# Fitting a helical minibinder to a Sulfitobacter CENP-V/GFA protein

The site on this target, a CENP-V/GFA domain-containing protein from Sulfitobacter, posed a problem of mixed chemistry. Greasy helical side chains lay among arginines and polar loops, so a binder had to cover hydrophobic surface while accommodating charges and backbone groups that would otherwise be hydrated.

Target sequence: MTDLPFSCRCGQVKGTLHDARPDTGTHVRCFCSSCRAAMIHTGDPDPGDQGVTLFQTTPDKISFQHGQDRLAVFSFGPKNILRWQASCCNAALFTTLRDPKIPLAALLTRRMADAAAVGPVKAQAFVPQPDGTRQHQGRMALFGSVLWRGLIARLTGRWKNTPFFDIKTRMPTAPVKVLPQEIRRNLIG

The starting binder had 65 residues, with two helices joined by an acidic loop.

Starting sequence: NRELKIIILALLIEFVKDVKDYMKDFSNDFDGDNDDDDDANEFRQMFDEFDEFKNELIKILEKLI

The two are predicted to dock like this:
């Protein structure tokens, strides 16, 4: 088992991704406009058309040694996915869905101490095509492995071991800052 | 074993349905304001991919029954 440190930009939020190997999560590159907007909003360089890399896993694999009380969360719209950041430096860290019973979490690989530990990118989402459309690559890794991992975490009860939600209320551990979609569009416009 | 495969596949199909239902709520963030929004189009594409994947799982289950 390999434990992989992660941290925010300034070092005040630090934690561990447990069991970090190429086969225990899905290393994804996402080209969607919301991932790009999130990087700009949280103070990272604009990825442009290069995409954003994440390691998709389950919340029970993520623990904090320092600064968990500095986690903040926003979304682009009232129903959109949750984007977790460090309040100390604004660095984006994770994404999750809003329902803790769908126990999917993704960690930005740029926050990892050693991103090589999670292996090569296995799936790409929303890849631009010459005809202006977007396509996914690695469909089984993008859907099959991710959904299987989530199902197992749900059936085993591991979804309850999460740093992101209060299980009794099923609410995020921090108040969600809802950003209007107009702000998201202006960030990438 | 066939019976175990059927049970696991049925559970997976139900989980995918839960994800789809979540994504349907998600789509309501886009309706009515800006049909040209790249984010809305990307979301609709992802929703269609999940639906297609669900239908593939159902076809496999139908062959096992």

All structures and outcomes here came from computational prediction, and none from an assay. Each trial made substitutions in the running best binder, initially the starting design.

## Trial 1

Leu12→Val + Glu56→His altered a leucine resting against target Leu147 and Leu151 and a glutamate paired with target Arg139. With these applied, contact with the target was predicted to weaken. Val12 reached only Leu151, and His56 found no lasting partner. Reduced hydrophobic coverage and the missing salt bridge may both have mattered.

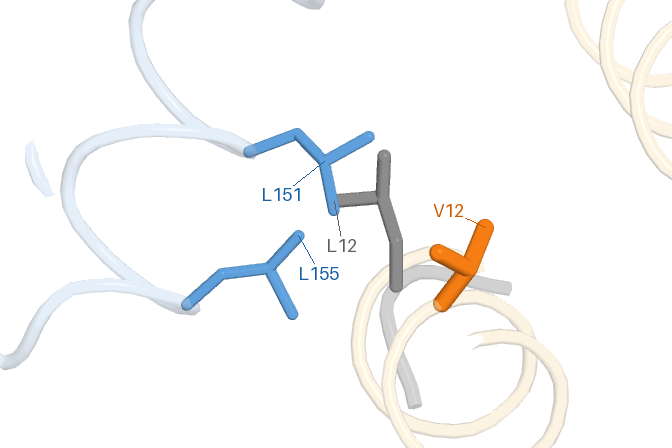
Leu12→Val near target Leu151 and Leu155, the old binder overlaid on the new pose, with the old side chain gray, the new one orange and target residues blue. Dashes in these pictures mark polar contacts in a single prediction; the description keeps to bonds found in a majority of the models.

## Trial 2

Val19→Tyr + Glu56→Tyr replaced a contact with target Ile102 and the salt bridge to target Arg139. The variant was predicted to leave the binder far less able to bind. It could not be placed reliably, so crowding by the ring at position 19 remained only a guess.

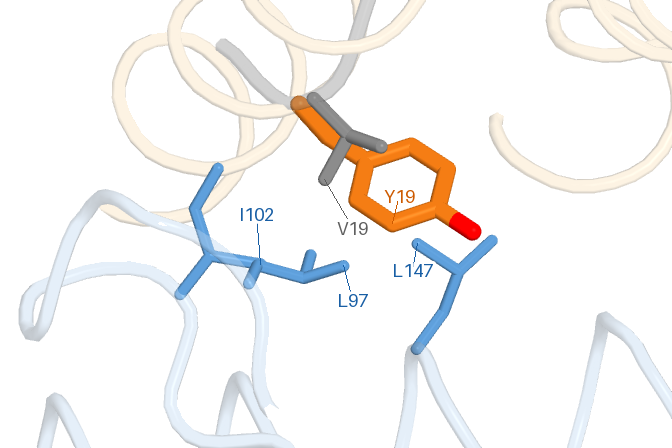
Val19→Tyr beside target Leu97, Ile102 and Leu147.

## Trial 3

Phe15→Ile + Asp18→Asn changed a ring lying among target Ile102, Pro103, Leu147, Gly150, Leu151 and Arg154, and an aspartate paired with that arginine. In the model, this variant performed worse than the running best. The binder shifted, Ile15 made no persistent contact, and Asn18 lay against target Leu151 and Leu155. Isoleucine's early branching may have fitted poorly, while asparagine could not supply the charge.

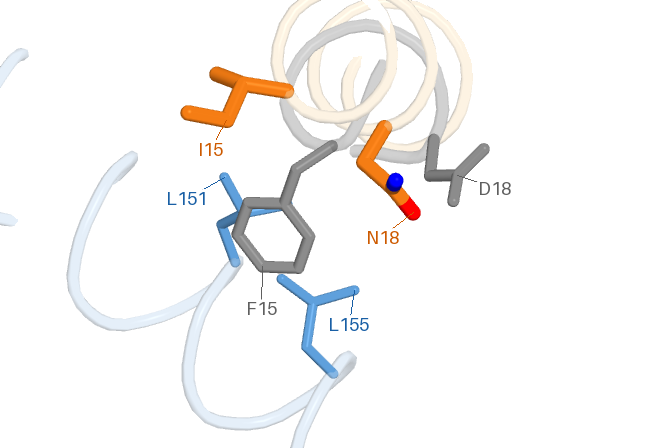
Phe15→Ile + Asp18→Asn near target Leu151 and Leu155, the old binder overlaid on the new pose.

## Trial 4

Tyr22→His + Asp38→Asn involved a tyrosine that touched target Leu97, Arg98 and Ile102 and hydrogen-bonded to the Arg98 backbone, and an aspartate that grazed target Ser33. This sequence was predicted to bind about as tightly as the running best, and was not kept. His22 lost the hydrogen bond but met target Asp99 and Ile102, while Asn38 stayed peripheral. New contacts elsewhere, including binder Phe26 against target Leu97, may have compensated.

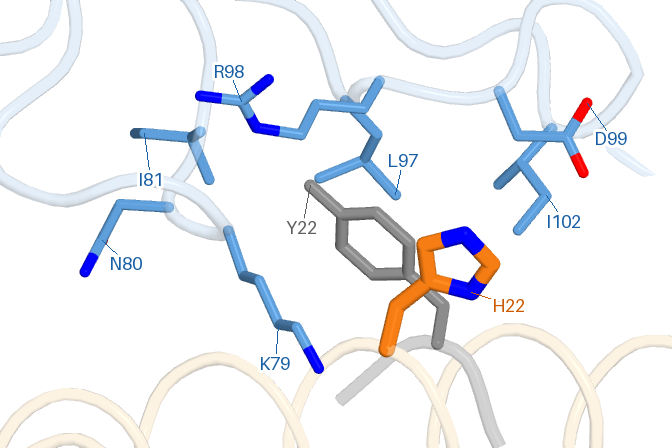
Tyr22→His among target Asn80, Leu97, Arg98, Asp99 and Ile102.

## Trial 5

Asp25→Tyr + Glu42→Gln + Glu49→Ile + Phe53→Arg spanned both helices. Asp25 had skimmed target Lys79, and Glu42 had touched target Cys32 and Phe126, hydrogen-bonded to Ser33 and paired with Arg134. Glu49 had paired with target Arg139 and touched Phe143, while Phe53 covered target Phe143 and Leu147. Together, the substitutions severely impaired predicted binding.

The pose moved. Tyr25 leaned on Lys79 and Ile49 stayed against Arg139 and Phe143, but Gln42 lost the polar bonds and Arg53 merely brushed target Met140. Trading a hydrophobic ring for a positive charge near Arg139 was a plausible contributor.

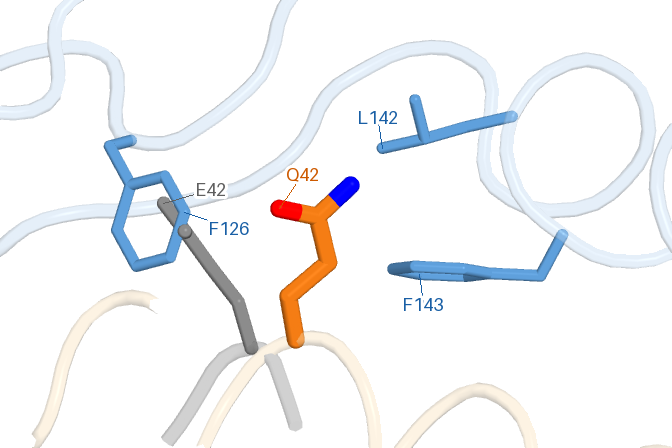
Glu42→Gln near target Phe126, Leu142 and Phe143, the old binder overlaid on the new pose.

## Trial 6

Val19→Ala + Tyr22→Asp + Asp39→Asn + Glu52→Arg changed two residues touching target Ile102, an aspartate bonded to target Ser34 and Arg184, and a glutamate without a regular partner. Contact with the target was expected to weaken drastically. No trustworthy pose emerged, though stripping hydrophobic bulk from positions 19 and 22 could have contributed.

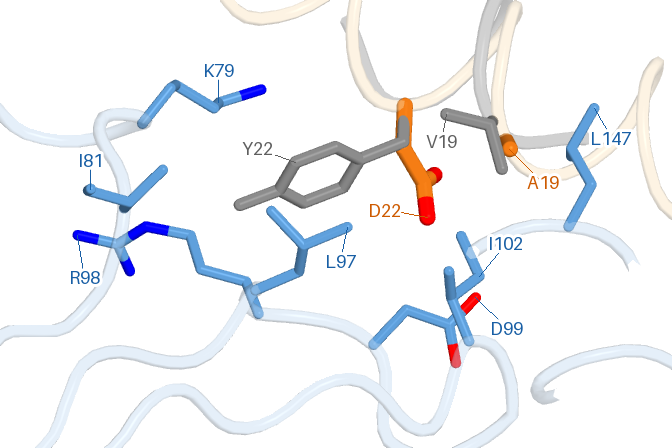
Tyr22→Asp + Val19→Ala near target Leu97, Arg98, Ile102 and Leu147.

## Trial 7

Tyr22→Phe + Phe26→Tyr + Phe30→Thr + Glu42→His altered the hydrogen bonds to target Arg98 and Ser33, along with Phe26, which lay against target Asn80 and Ile81, and Phe30, against target Gln181. The variant was computed to be less able to bind. Phe22 still touched Arg98 but had no hydroxyl to offer, Tyr26 kept only Asn80, and Thr30 hardly reached Gln181. His42 touched target Phe126 and Arg134 without the glutamate's polar bonds, one likely cost.

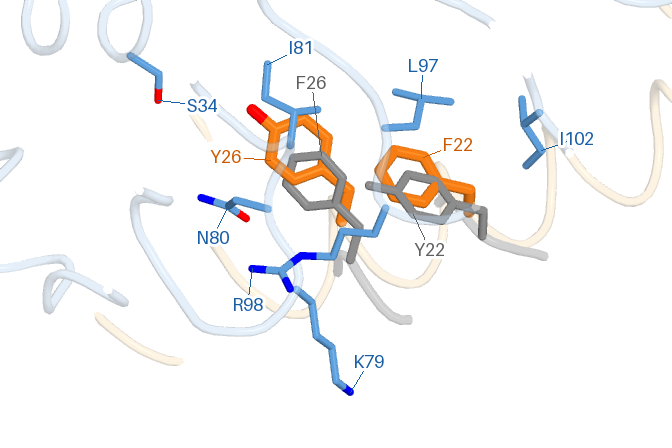
Tyr22→Phe + Phe26→Tyr beside target Asn80, Ile81, Leu97 and Arg98.

## Trial 8

Asp37→Thr + Glu42→Ser removed two carboxylates, the first paired with target Arg184 and Arg185, the second bonded to target Ser33 and Arg134. Against the target, the modelled variant performed worse than the running best. Thr37 only grazed Arg184, and Ser42 retained just target Phe126. Short neutral side chains apparently lacked the reach and charge to serve these polar groups.

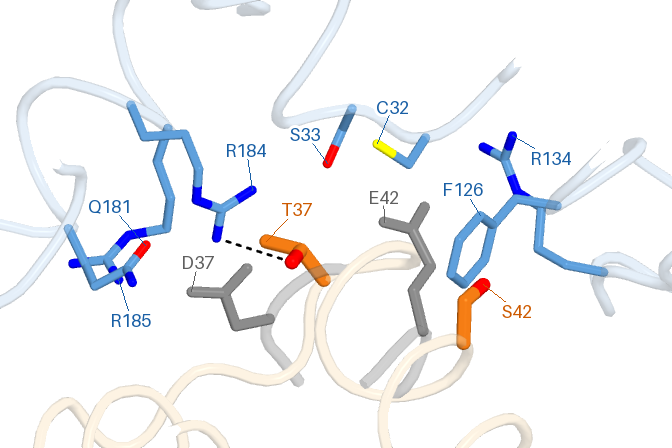
Glu42→Ser + Asp37→Thr with target Ser33, Phe126, Arg134, Arg184 and Arg185.

## Trial 9

Asp25→Ser + Gln45→Val changed a marginal neighbour of target Lys79 and a glutamine hydrogen-bonded to the backbone of target Arg134. Predicted tightness was essentially unchanged, and the running best stayed. Both new residues made only glancing contact, suggesting that the lost hydrogen bond was worth little more than one to water.

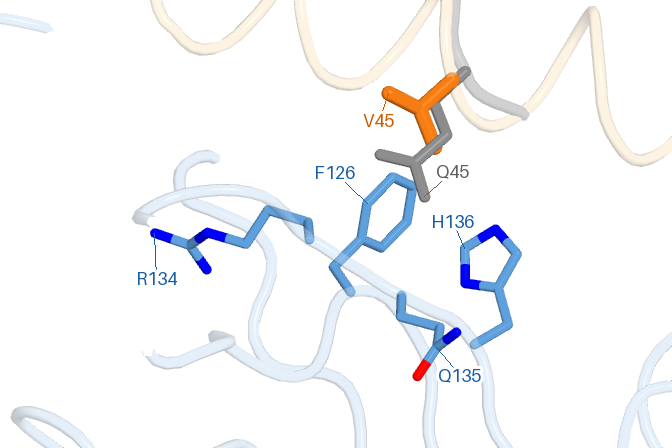
Gln45→Val near target Phe126, Arg134, Gln135 and His136.

## Trial 10

Glu49→Ala + Phe50→Tyr altered two neighbours of target Phe143; the glutamate also paired with target Arg139, and the ring also touched target Leu147. The pair improved predicted binding and became the running best.

Ala49 kept Phe143 without the salt bridge, and Tyr50 kept the old ring's partners. Binder Val16 and Val19 now reached Leu147, and binder Phe53 met Arg139. Removing a carboxylate beside Phe143 may have let the hydrophobic faces settle together, though neither substitution was tested alone.

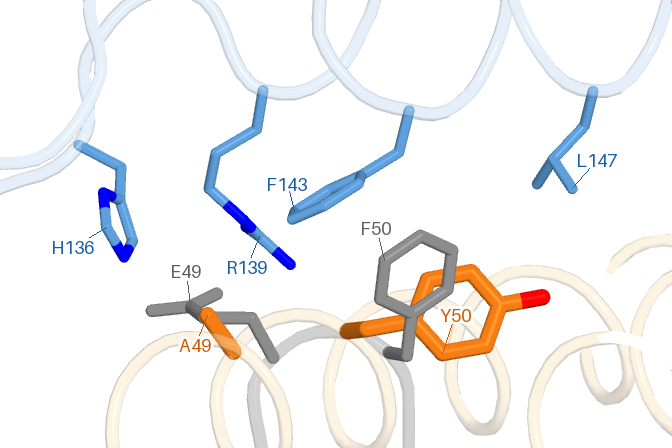
Glu49→Ala + Phe50→Tyr beside target His136, Arg139, Phe143 and Leu147.

## Trial 11

Leu11→Asn + Val19→Pro + Glu42→Ser + Glu56→Asn replaced hydrophobic contacts with target Leu155, Ile102 and Leu147, and polar bonds to target Ser33 and Arg139. The prediction was for much weaker contact. The model offered no dependable arrangement; besides the loss of those partners, a mid-helix proline may have distorted the binder.

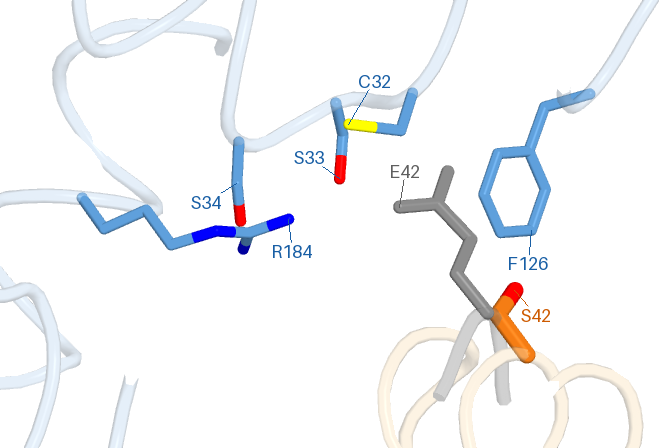
Glu42→Ser near target Cys32, Ser33 and Phe126, the variant overlaid on the earlier design's pose.

## Trial 12

Leu12→Asp + Phe26→Gln changed a leucine against target Trp148 and Leu151 and a ring against target Asn80. This was predicted to leave the binder much less able to bind. Gln26 gained hydrogen bonds to the backbone of target Lys79 and Asn80, but Asp12 disengaged, and binder Ile8, Leu11 and Val16 lost hydrophobic contacts. A charge facing that greasy helix was the likelier problem.

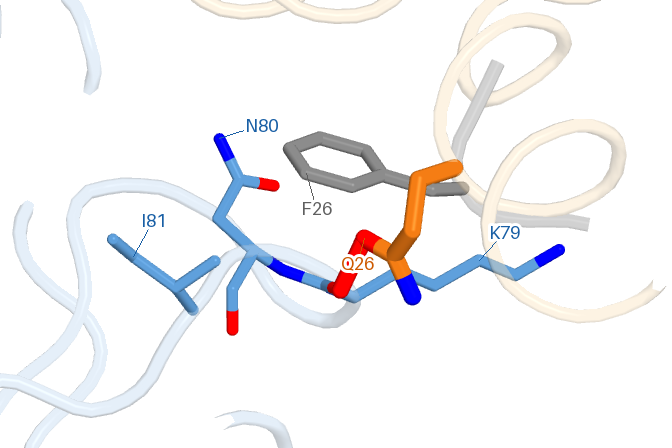
Phe26→Gln beside target Lys79, Asn80 and Ile81.

## Trial 13

Phe30→His + Met46→Gln altered a ring now just brushing target Gln181 and a methionine nestled among target Phe126, His136 and Phe143. The variant performed far worse than the running best in the calculation. His30 hydrogen-bonded to Gln181, whereas Gln46 held only Phe126. An amide probably suited this aromatic cluster less well than methionine's polarizable, nonpolar chain.

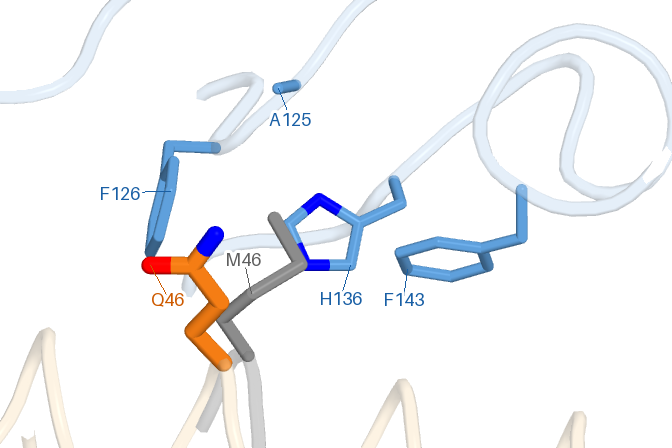
Met46→Gln among target Ala125, Phe126, His136 and Phe143.

## Trial 14

Phe15→Met + Asp37→Trp replaced the ring against target Leu147, Gly150, Leu151 and Arg154, and the aspartate bridging target Arg184 and Arg185. This sequence was predicted to bind far more loosely. Met15 retained only Gly150 and Leu151, and Trp37 found no stable partner. Both the uncovered Leu147 and the lost salt bridges could have contributed.

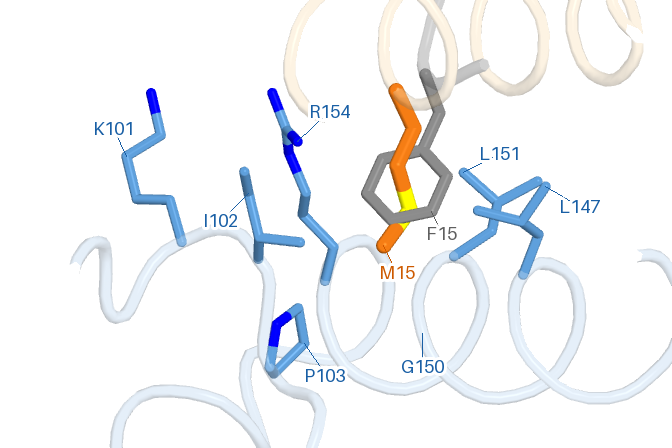
Phe15→Met near target Leu147, Gly150, Leu151 and Arg154.

## Trial 15

Tyr22→Phe + Asp29→Thr + Phe30→Met + Ala49→Phe changed residues hydrogen-bonded to the backbone of target Arg98 and Lys79, the light contact with target Gln181, and the methyl against target Phe143. The combination greatly impaired predicted binding. With the pose uncertain, contacts could not explain why, although a ring at position 49 may have been too bulky.

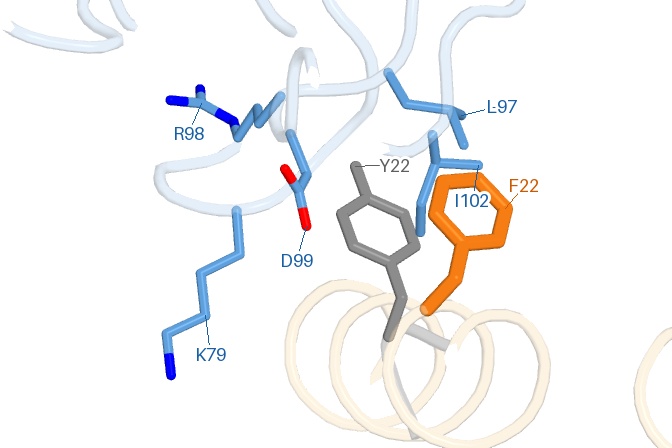
Tyr22→Phe near target Leu97, Arg98, Asp99 and Ile102, the variant overlaid on the earlier design's pose.

## Trial 16

Asp18→Gln + Asp39→Gln + Met46→Thr + Phe53→Trp altered salt bridges to target Arg154 and Arg184, the methionine in the aromatic cluster, and a ring spanning target Arg139, Met140, Phe143, Gly144 and Leu147. Modelled contact with the target weakened sharply.

The glutamines hydrogen-bonded to their arginines, but without charge pairing. Thr46 scarcely reached target Phe126 and His136, and Trp53 bonded to the Arg139 backbone while losing Leu147. Poorer hydrophobic coverage probably played a part.

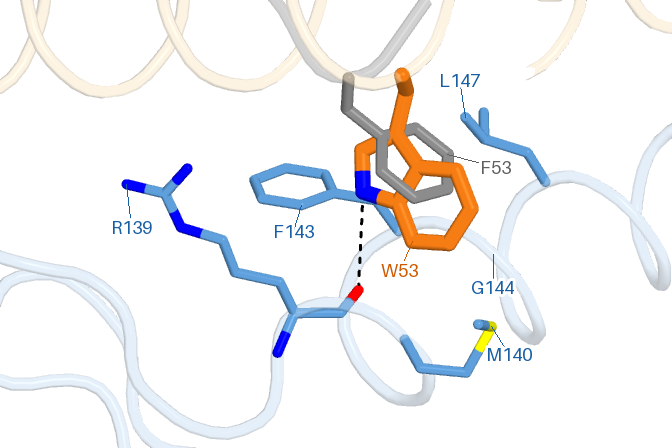
Phe53→Trp with target Arg139, Met140, Phe143, Gly144 and Leu147.

## Trial 17

Ile8→Met + Phe15→Leu + Phe26→Ala + Asp39→Ala changed the contact with target Trp148, the rings beside target Leu151 and Asn80, and the aspartate bonded to target Ser34 and Arg184. The variant was predicted to be better able to bind, and was carried forward.

Met8 reached both Trp148 and target Leu155. Leu15 touched target Ile102, Gly150 and Leu151 and, unlike isoleucine or methionine there, kept Leu147. The Ala26 backbone and binder Tyr22 hydrogen-bonded to Asn80, while Ala39 rested against Arg184. A better hydrophobic fit may have outweighed the lost salt bridge, but no single substitution could be credited.

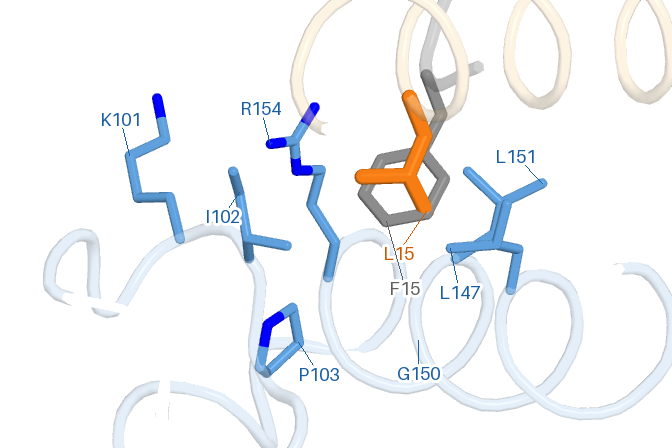
Phe15→Leu among target Ile102, Leu147, Gly150, Leu151 and Arg154.

## Trial 18

Val16→Ala + Phe30→Ala trimmed a valine against target Leu147 and a ring now touching target Asn80, Gln181 and Arg184. In the prediction, this variant outperformed the running best and replaced it.

Ala16 only skimmed Leu147, and binder Ala26 lost Asn80. However, the Ala30 backbone hydrogen-bonded to target Arg185, which also gained contact with binder Asn34 and a salt bridge to binder Asp37. Removing the ring may have let the binder's loop approach that arginine, though both alanines could also have favored helix formation.

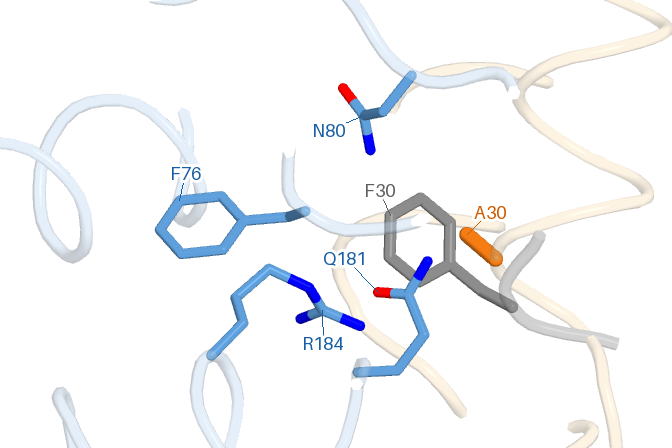
Phe30→Ala near target Phe76, Asn80, Gln181 and Arg184.

## The final design and what the site favored

The overall best carried Ile8→Met + Phe15→Leu + Val16→Ala + Phe26→Ala + Phe30→Ala + Asp39→Ala + Glu49→Ala + Phe50→Tyr. It was predicted to bind far better than the start, with a confidently modelled interface.

Final sequence: NRELKIIMLALLIELAKDVKDYMKDASNDADGDNDDDDAANEFRQMFDAYDEFKNELIKILEKLI

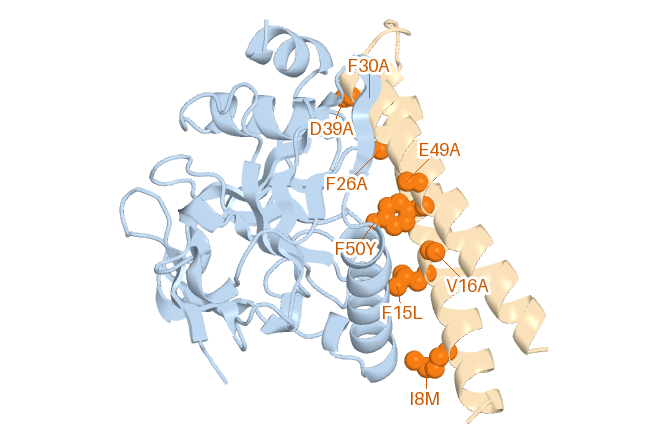
The final complex, with the target pale blue, the binder pale orange and side chains that differ from the start as orange spheres.

The predictions favored broad hydrophobic coverage. Binder Met8, Leu11, Leu12 and Leu15 supplied aliphatic chains to the target helix bearing Leu147, Trp148, Leu151 and Leu155. Binder Met46, Tyr50 and Phe53 surrounded target Phe143, with a small alanine at 49. Alanine was also accommodated at binder positions 16, 26, 30 and 39.

Around that core, the favored designs kept specific polar pairings: binder Asp18 with target Arg154, Asp37 with Arg184 and Arg185, Glu42 with Ser33, and Glu56 with Arg139. Binder Tyr22 and Asp29 hydrogen-bonded to the target's loop backbone. Histidine was tolerated at 22, positions 25, 38 and 45 seemed permissive, and the salt bridges from 39 and 49 were dispensable.

Since substitutions always came in groups, the cautions remain inferences. The predictions argued against charge at binder positions 12 and 53, polar residues at 46, bulk at 49, tyrosine or proline at 19, and giving up the carboxylates at 18, 37, 42 and 56.